# Side-chain changes in a minibinder designed against AseR

The target was the HTH-type transcriptional repressor AseR from Bacillota.

Target sequence: MVPVESSPSAKVNGDMAAAFKALSDGTRLGVLRMLTSGELCACELLEGFHISQPTLSYHMNMLCGAGLVNARRDGAWVHYSLNRERLRAVRAQLDEIIDDNGSNGDDHKWCCSGGSMTSC

Starting binder sequence: SKPIDFDADAKDDLPVYLEKLEENGGDKAKTIAELKKNFLKYGNYEMTEADYDEVMRRVIALA

Modelled complex:
Amino acid sequence: MVPVESSPSAKVNGDMAAAFKALSDGTRLGVLRMLTSGELCACELLEGFHISQPTLSYHMNMLCGAGLVNARRDGAWVHYSLNRERLRAVRAQLDEIIDDNGSNGDDHKWCCSGGSMTSC
Amino acid sequence: SKPIDFDADAKDDLPVYLEKLEENGGDKAKTIAELKKNFLKYGNYEMTEADYDEVMRRVIALA
Repeated sequence: MVPVESSPSAKVNGDMAAAFKALSDGTRLGVLRMLTSGELCACELLEGFHISQPTLSYHMNMLCGAGLVNARRDGAWVHYSLNRERLRAVRAQLDEIIDDNGSNGDDHKWCCSGGSMTSC
Repeated sequence: SKPIDFDADAKDDLPVYLEKLEENGGDKAKTIAELKKNFLKYGNYEMTEADYDEVMRRVIALA
């Protein structure tokens, strides 16, 4: 019998934290926007941002490490593309938060009426 | 290829260095090593390792 892996919920939460850390930068968000049209080489990204090669490499390590971007080496150059499936999974996790309004089994809702909190 | 503007690159790299340094609890040696490993993994061949070392030297001088 093959041993059971670690809890899927704990792994998903850890993976999502890495994804949100990778998304928390203006340059990295800009990179993702540039990649919407398809695969780009590192040279094309450098032209788009007027940043140094080491700085781009740092940002791409963050994006690739979080699984948001795929890297494909072609000789001396690296080509980058969106991992759209991973990005959709990140969006879905936010949707779960947005759509879940309460604790399990709690039908109770709070309303304001006449300046006080009341149960509906 | 275009000549490297080491001072401009160092100014551009400074925020990345400072962010990683803070993440590493102020450990300069660890930070420098990790950033160089990342450059070697994702960089292109137009900037040599020696060029990168000079950029980083100037980043440290700015910090």

All structures and binding effects described here were predicted by computation, and none was measured.

## The binder's helices and connecting loop

The first step was p.Glu19Asp/p.Glu23Arg/p.Phe39Met. In the binder's first helix, Glu19 grazed target Tyr58 and Glu23 formed a salt bridge with target Lys21, while Phe39, in the second helix, rested on target Pro54. Once these changes were introduced, the predicted interaction weakened. No reliable pose emerged. Placing arginine opposite lysine and removing an aromatic ring were both plausible costs, but they could not be separated.

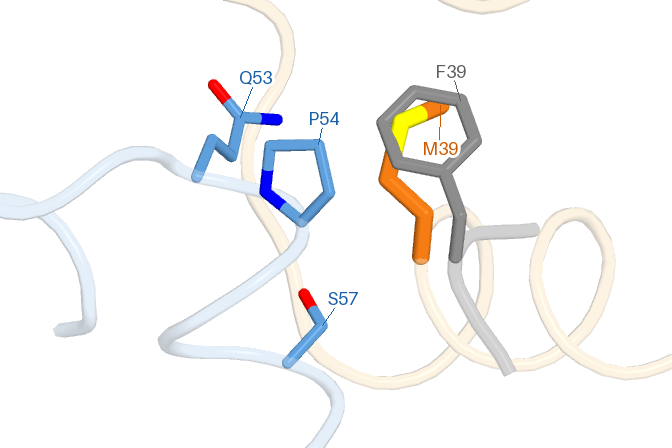
The p.Phe39Met change beside target Gln53, Pro54 and Ser57, with the old side chain in gray, the new one in orange and target residues in blue. In every panel, a dashed line is a polar contact in that particular model; only those that persist from model to model count as bonds in the text.

Next, p.Tyr45Phe removed the hydroxyl from a binder loop residue that lay against target Ala76. With this change in the sequence, predicted affinity was about the same. Phenylalanine only brushed Ala76, suggesting that neither the hydroxyl nor that contact mattered much at this stage. Tyrosine was retained.

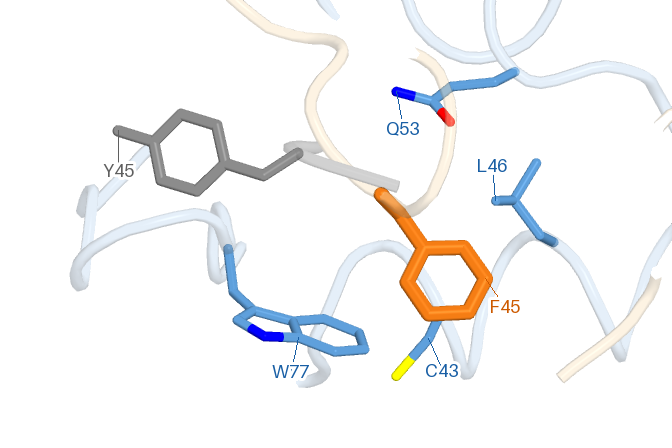
The p.Tyr45Phe change near target Cys43, Leu46, Gln53 and Trp77, with the old binder superimposed on the new pose.

The neighbouring change, p.Asn44Gly, removed a side chain that hydrogen-bonded to target Gln53 and packed against target Trp77. Binding afterwards was predicted to be stronger, and this design became the current lead. Gly44 made only marginal contact with Gln53, so direct contacts did not explain the gain. Glycine tolerates backbone angles that other residues disfavor, and may have let the loop settle more comfortably.

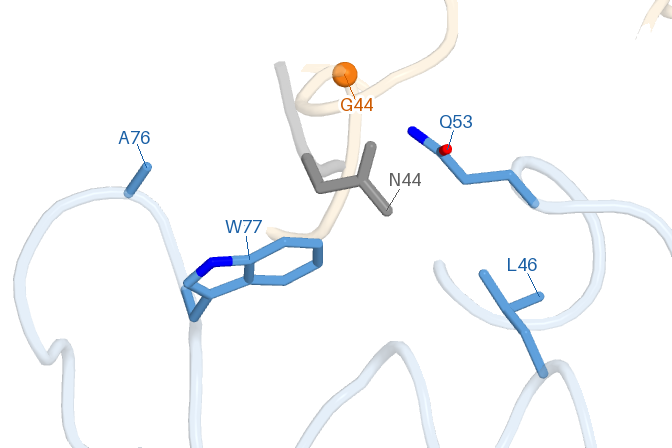
The p.Asn44Gly change with target Leu46, Gln53, Ala76 and Trp77.

The following step combined p.Asp13Glu/p.Leu35Tyr/p.Asn38Ser. Binder Asp13, in the first helix, hydrogen-bonded to target Ser52 and Thr55 and packed against Pro54. In the second helix, Leu35 skimmed target Tyr58, and Asn38 lay against target Asn61 and hydrogen-bonded to it. The combination was likely a major setback. It yielded no dependable pose, and although altered side-chain lengths might have disturbed the fit along both helices, no single change could be blamed.

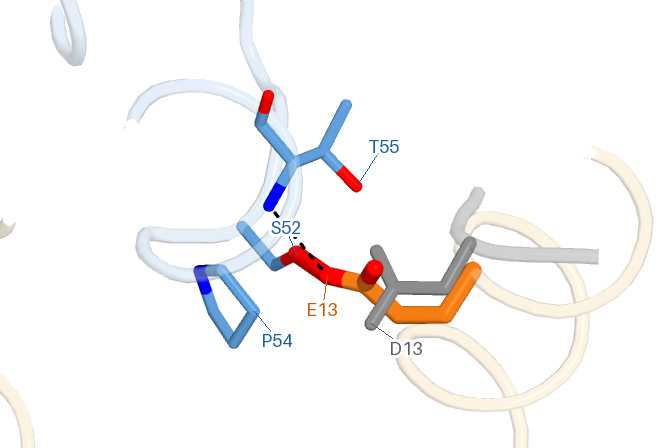
The p.Asp13Glu change with target Ser52, Pro54 and Thr55.

Back in the binder loop, p.Glu46Asp shortened an acidic residue that lay just within reach of target Gln53. It left the predicted hold on the target much as it was in the current lead, and was not adopted at this step. Asp46 formed a hydrogen bond to Gln53 through its backbone, which apparently added little.

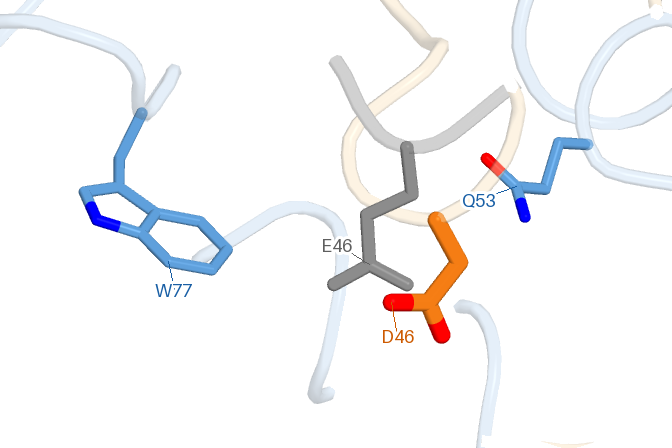
The p.Glu46Asp change with target Gln53 and Trp77.

## Contacts along the target surface from Ile51 to Asn61

In the binder's first helix, p.Asp9Gln replaced a residue that rested on Ser52, in the loop just before the target's Gln53–Asn61 helical stretch. Once glutamine was introduced, the modelled interaction weakened, and aspartate stayed. With no trustworthy pose to inspect, it could only be inferred that this site preferred aspartate's short reach, its charge, or both.

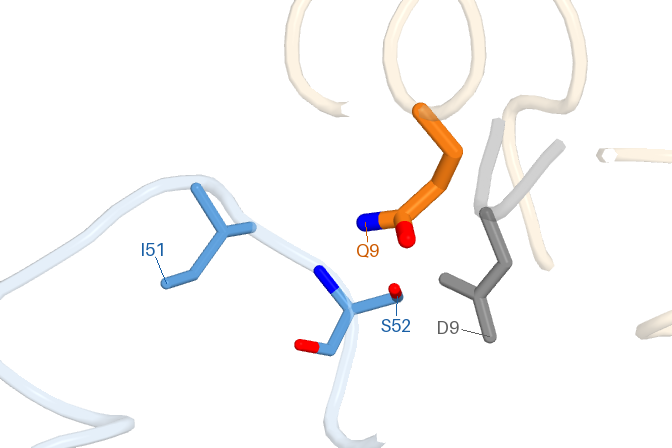
The p.Asp9Gln change with target Ile51 and Ser52.

The change p.Asn38Gln lengthened the binder amide that packed against and hydrogen-bonded to target Asn61. With glutamine in the sequence, affinity was expected to be higher, and the change was carried forward. Gln38 kept the packing without that hydrogen bond, while binder Glu19 gained one to target Tyr58. The longer side chain perhaps allowed the binder to sit more favorably along the target helix.

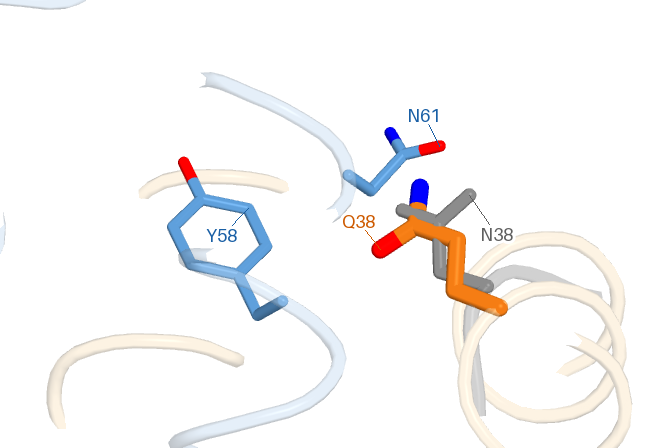
The p.Asn38Gln change with target Tyr58 and Asn61.

Then came p.Asp12Pro/p.Lys41Arg/p.Glu46Asp. Binder Asp12, in the first helix, packed against target Ile51 and hydrogen-bonded to Thr55 and to both the side chain and backbone of Ser52. The backbone of binder Lys41 bonded to target Arg73, and Glu46 grazed Gln53. Predicted binding after these changes was far weaker. No credible pose was obtained. Proline was the leading suspect, since it distorts helices and cannot reproduce aspartate's hydrogen bonds. The change at position 46 had been harmless alone, but an effect of Arg41 could not be excluded.

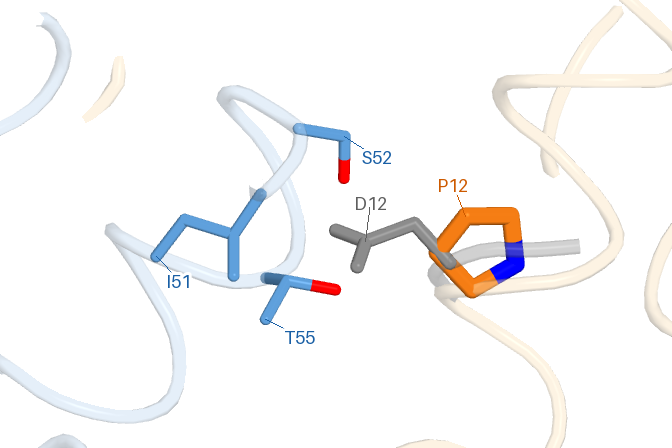
The p.Asp12Pro change with target Ile51, Ser52 and Thr55.

With p.Asp13Tyr, an aromatic ring replaced the binder carboxylate that lay against target Pro54 and hydrogen-bonded to Ser52 and Thr55. This was likely a large improvement, and it became the current lead. Tyr13 gave up those hydrogen bonds and packed onto Pro54 and Thr55, while binder Asp12 gained packing against Ser52. Aromatic rings stack well on proline, and covering this patch probably repaid more than holding a charge against it. The gain came despite the loss of the binder's Glu19 bond to Tyr58, Glu23 salt bridge to Lys21 and Tyr42 contact with Met60.

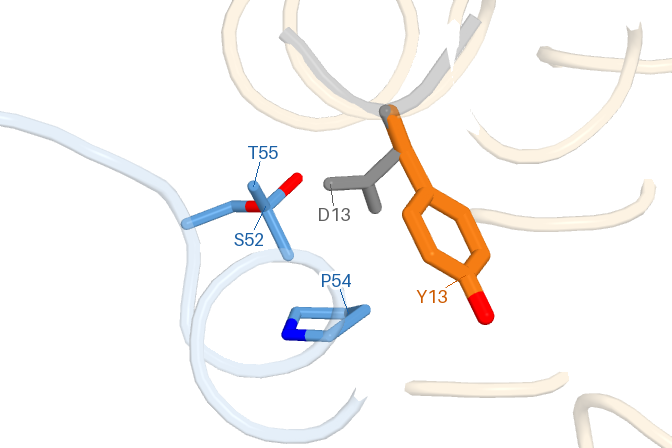
The p.Asp13Tyr change with target Ser52, Pro54 and Thr55.

## The binder loop and its flanking helices

The next step was p.Tyr42Ser/p.Glu46Asp/p.Ala50Glu. Binder Tyr42, at the end of the second helix, lay against target Asn61 and Cys64, and the Glu46 backbone now bonded to target Gln53. Ala50, in the third helix, had no persistent target contact. Together the changes left the modelled hold tighter than in the current lead, and all were kept.

Ser42 hydrogen-bonded to target Ser57 and, through its backbone, to Arg73. Asp46 added a side-chain bond to Gln53, whereas Glu50 found no regular partner. Elsewhere in the binder, Asp12 packed against Thr55, Leu35 packed against Tyr58, and Glu23 regained its salt bridge. A small polar residue at position 42 may have allowed a closer approach, although its contribution was not isolated.

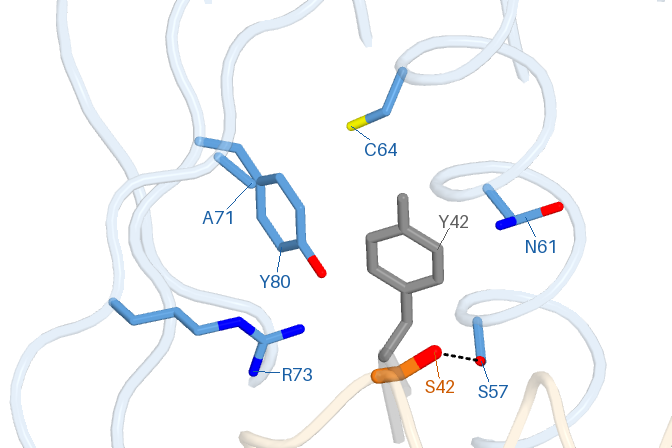
The p.Tyr42Ser change with target Ser57, Asn61, Cys64, Ala71, Arg73 and Tyr80.

The combination p.Asp9Leu/p.Gln38Phe/p.Gly43Asn followed. Binder Asp9 rested on target Ser52, Gln38 by now hydrogen-bonded to Ser57 as well as packing against Asn61, and loop residue Gly43 lightly touched Arg73 and Val78. Once these changes were introduced, the computed interaction weakened, and they were set aside.

The binder shifted on the target. Leu9 made no lasting contact, Phe38 lay against Ser57, Tyr58 and Asn61, and Asn43 met Pro54. Binder Glu19 bonded to target Tyr58 and Arg28 but approached the like charge of Asp25. Binder Tyr13 left Pro54 and Thr55, and Phe39 left Gln53. The added bulk may thus have displaced packing more valuable than any it supplied.

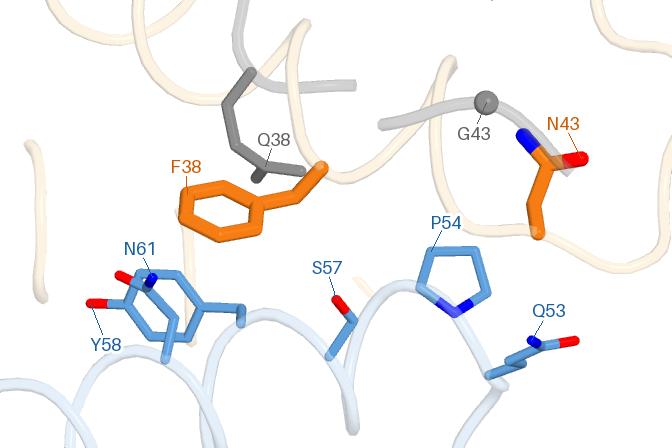
The p.Gln38Phe/p.Gly43Asn changes near target Gln53, Pro54, Ser57, Tyr58 and Asn61, with the old binder superimposed on the new pose.

In the first helix, p.Glu19Asp was tried alone, shortening a binder residue that only skimmed target Tyr58. With aspartate in the sequence, predicted affinity was essentially unchanged, and glutamate was retained. Asp19 had no consistent target contact. The position appeared peripheral, which hinted that the other changes had caused the loss in the first step.

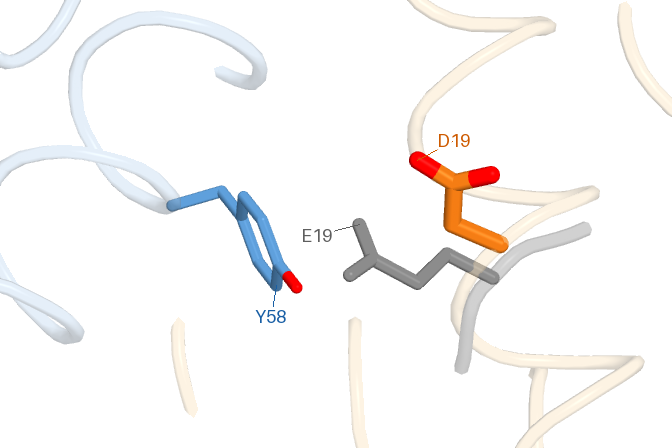
The p.Glu19Asp change with target Tyr58.

## The surface around target Ser52 and Pro54

The change p.Phe39Lys replaced a binder ring that now packed against target Gln53, Pro54 and Ser57. Binding afterwards was predicted to be weaker, so phenylalanine remained. Lys39 made only glancing contact with Ser57 and Asn61. Although the backbone of binder Gln38 gained a bond to Asn61, the Ser42 bond to Arg73 and the Asp46 side-chain bond to Gln53 disappeared. A flexible, charged chain was probably a poor substitute for a flat ring on this uncharged patch.

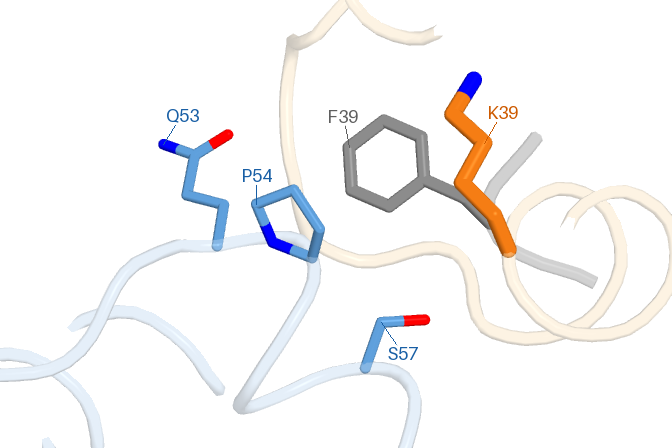
The p.Phe39Lys change with target Gln53, Pro54 and Ser57.

With p.Asp12Asn, the charge was removed from the binder residue that packed against target Ile51, Ser52 and Thr55 and hydrogen-bonded to the latter two. This was likely a neutral exchange, and the current lead stood. Asn12 preserved the hydrogen bonds and traded packing against Thr55 for a backbone bond to it. Shape and hydrogen bonding therefore seemed more important here than charge.

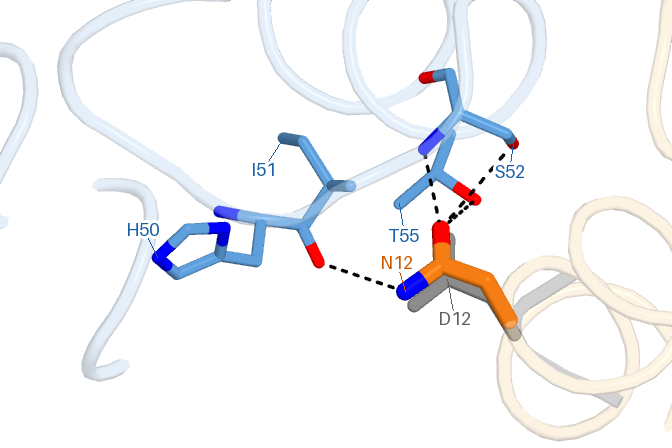
The p.Asp12Asn change with target His50, Ile51, Ser52 and Thr55.

The change p.Phe39Gln put a neutral amide in place of the binder ring covering target Gln53, Pro54 and Ser57. It left the predicted hold looser than in the current lead, and was discarded. Gln39 hydrogen-bonded to Gln53 and Ser57 but did not cover Pro54. Binder Asp12 also lost its packing against Thr55, and Tyr45 lost its contact with Leu56 and its bond to the Ser57 backbone. New hydrogen bonds apparently could not replace the ring, which methionine and lysine had also lacked.

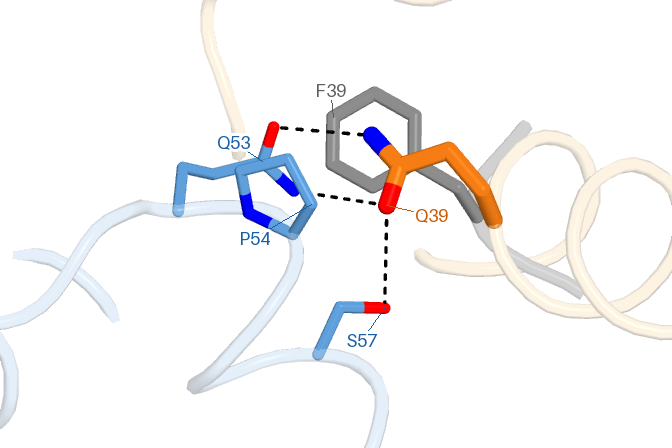
The p.Phe39Gln change with target Gln53, Pro54 and Ser57.

In the first helix, p.Asp9Tyr replaced the binder aspartate resting on target Ser52. Once tyrosine was introduced, the predicted interaction weakened sharply, and the change was rejected. Tyr9 packed against Ser52 and Pro54, and binder Glu19 bonded to Tyr58, so the contacts did not account for the loss. Like glutamine and leucine before it, tyrosine was larger than aspartate and uncharged, and either property might have mattered.

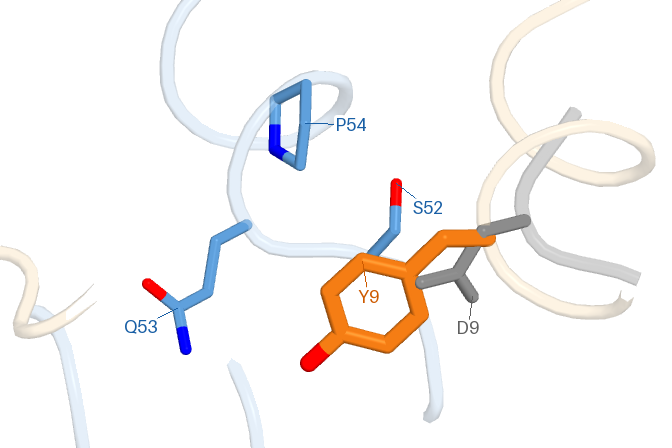
The p.Asp9Tyr change with target Ser52, Gln53 and Pro54.

## What the predictions favored against AseR

The best design carried p.Asp13Tyr/p.Asn38Gln/p.Tyr42Ser/p.Asn44Gly/p.Glu46Asp/p.Ala50Glu. It was predicted to bind far better than the starting design, with a confidently modelled interface.

Final binder sequence: SKPIDFDADAKDYLPVYLEKLEENGGDKAKTIAELKKQFLKSGGYDMTEEDYDEVMRRVIALA

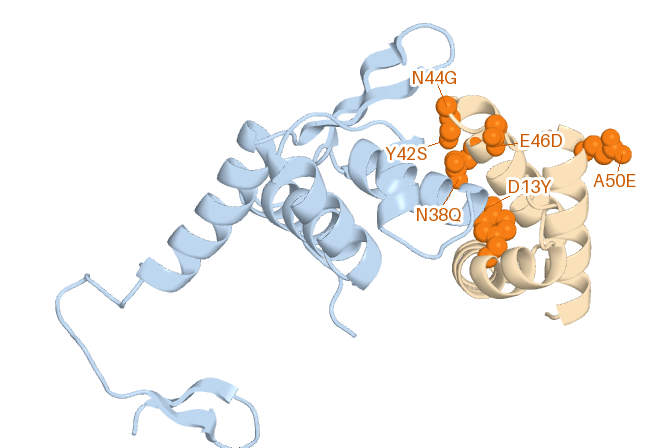
The whole final complex, with the target in pale blue, the binder in pale orange and side chains that differ from the start as orange spheres.

The predictions favored aromatic cover around target Pro54, supplied by binder Tyr13 and Phe39 and supported by Met47 and Tyr52. Beside this patch they favored short polar residues: aspartate at binder position 9, against target Ser52, and aspartate or asparagine at position 12, bonding to Ser52 and Thr55. Farther along the target helix, binder Gln38 and Ser42 bonded to Ser57, Val16 and Leu35 packed against Tyr58, and Glu23 paired with Lys21.

In the binder loop, the predictions favored glycine at position 44, whose backbone ultimately bonded to that of target Ala76. Binder Tyr45 lay against Ala42, Gln53, Leu56 and Ser57, and Asp46 bonded to Gln53. Either acidic residue was tolerated at positions 19 and 46.

The predictions argued against losing the ring at binder position 39 or placing larger, uncharged residues at position 9. Proline at 12, arginine at 23 and added bulk at both 38 and 43 were also suspect, although these were tested only in combinations.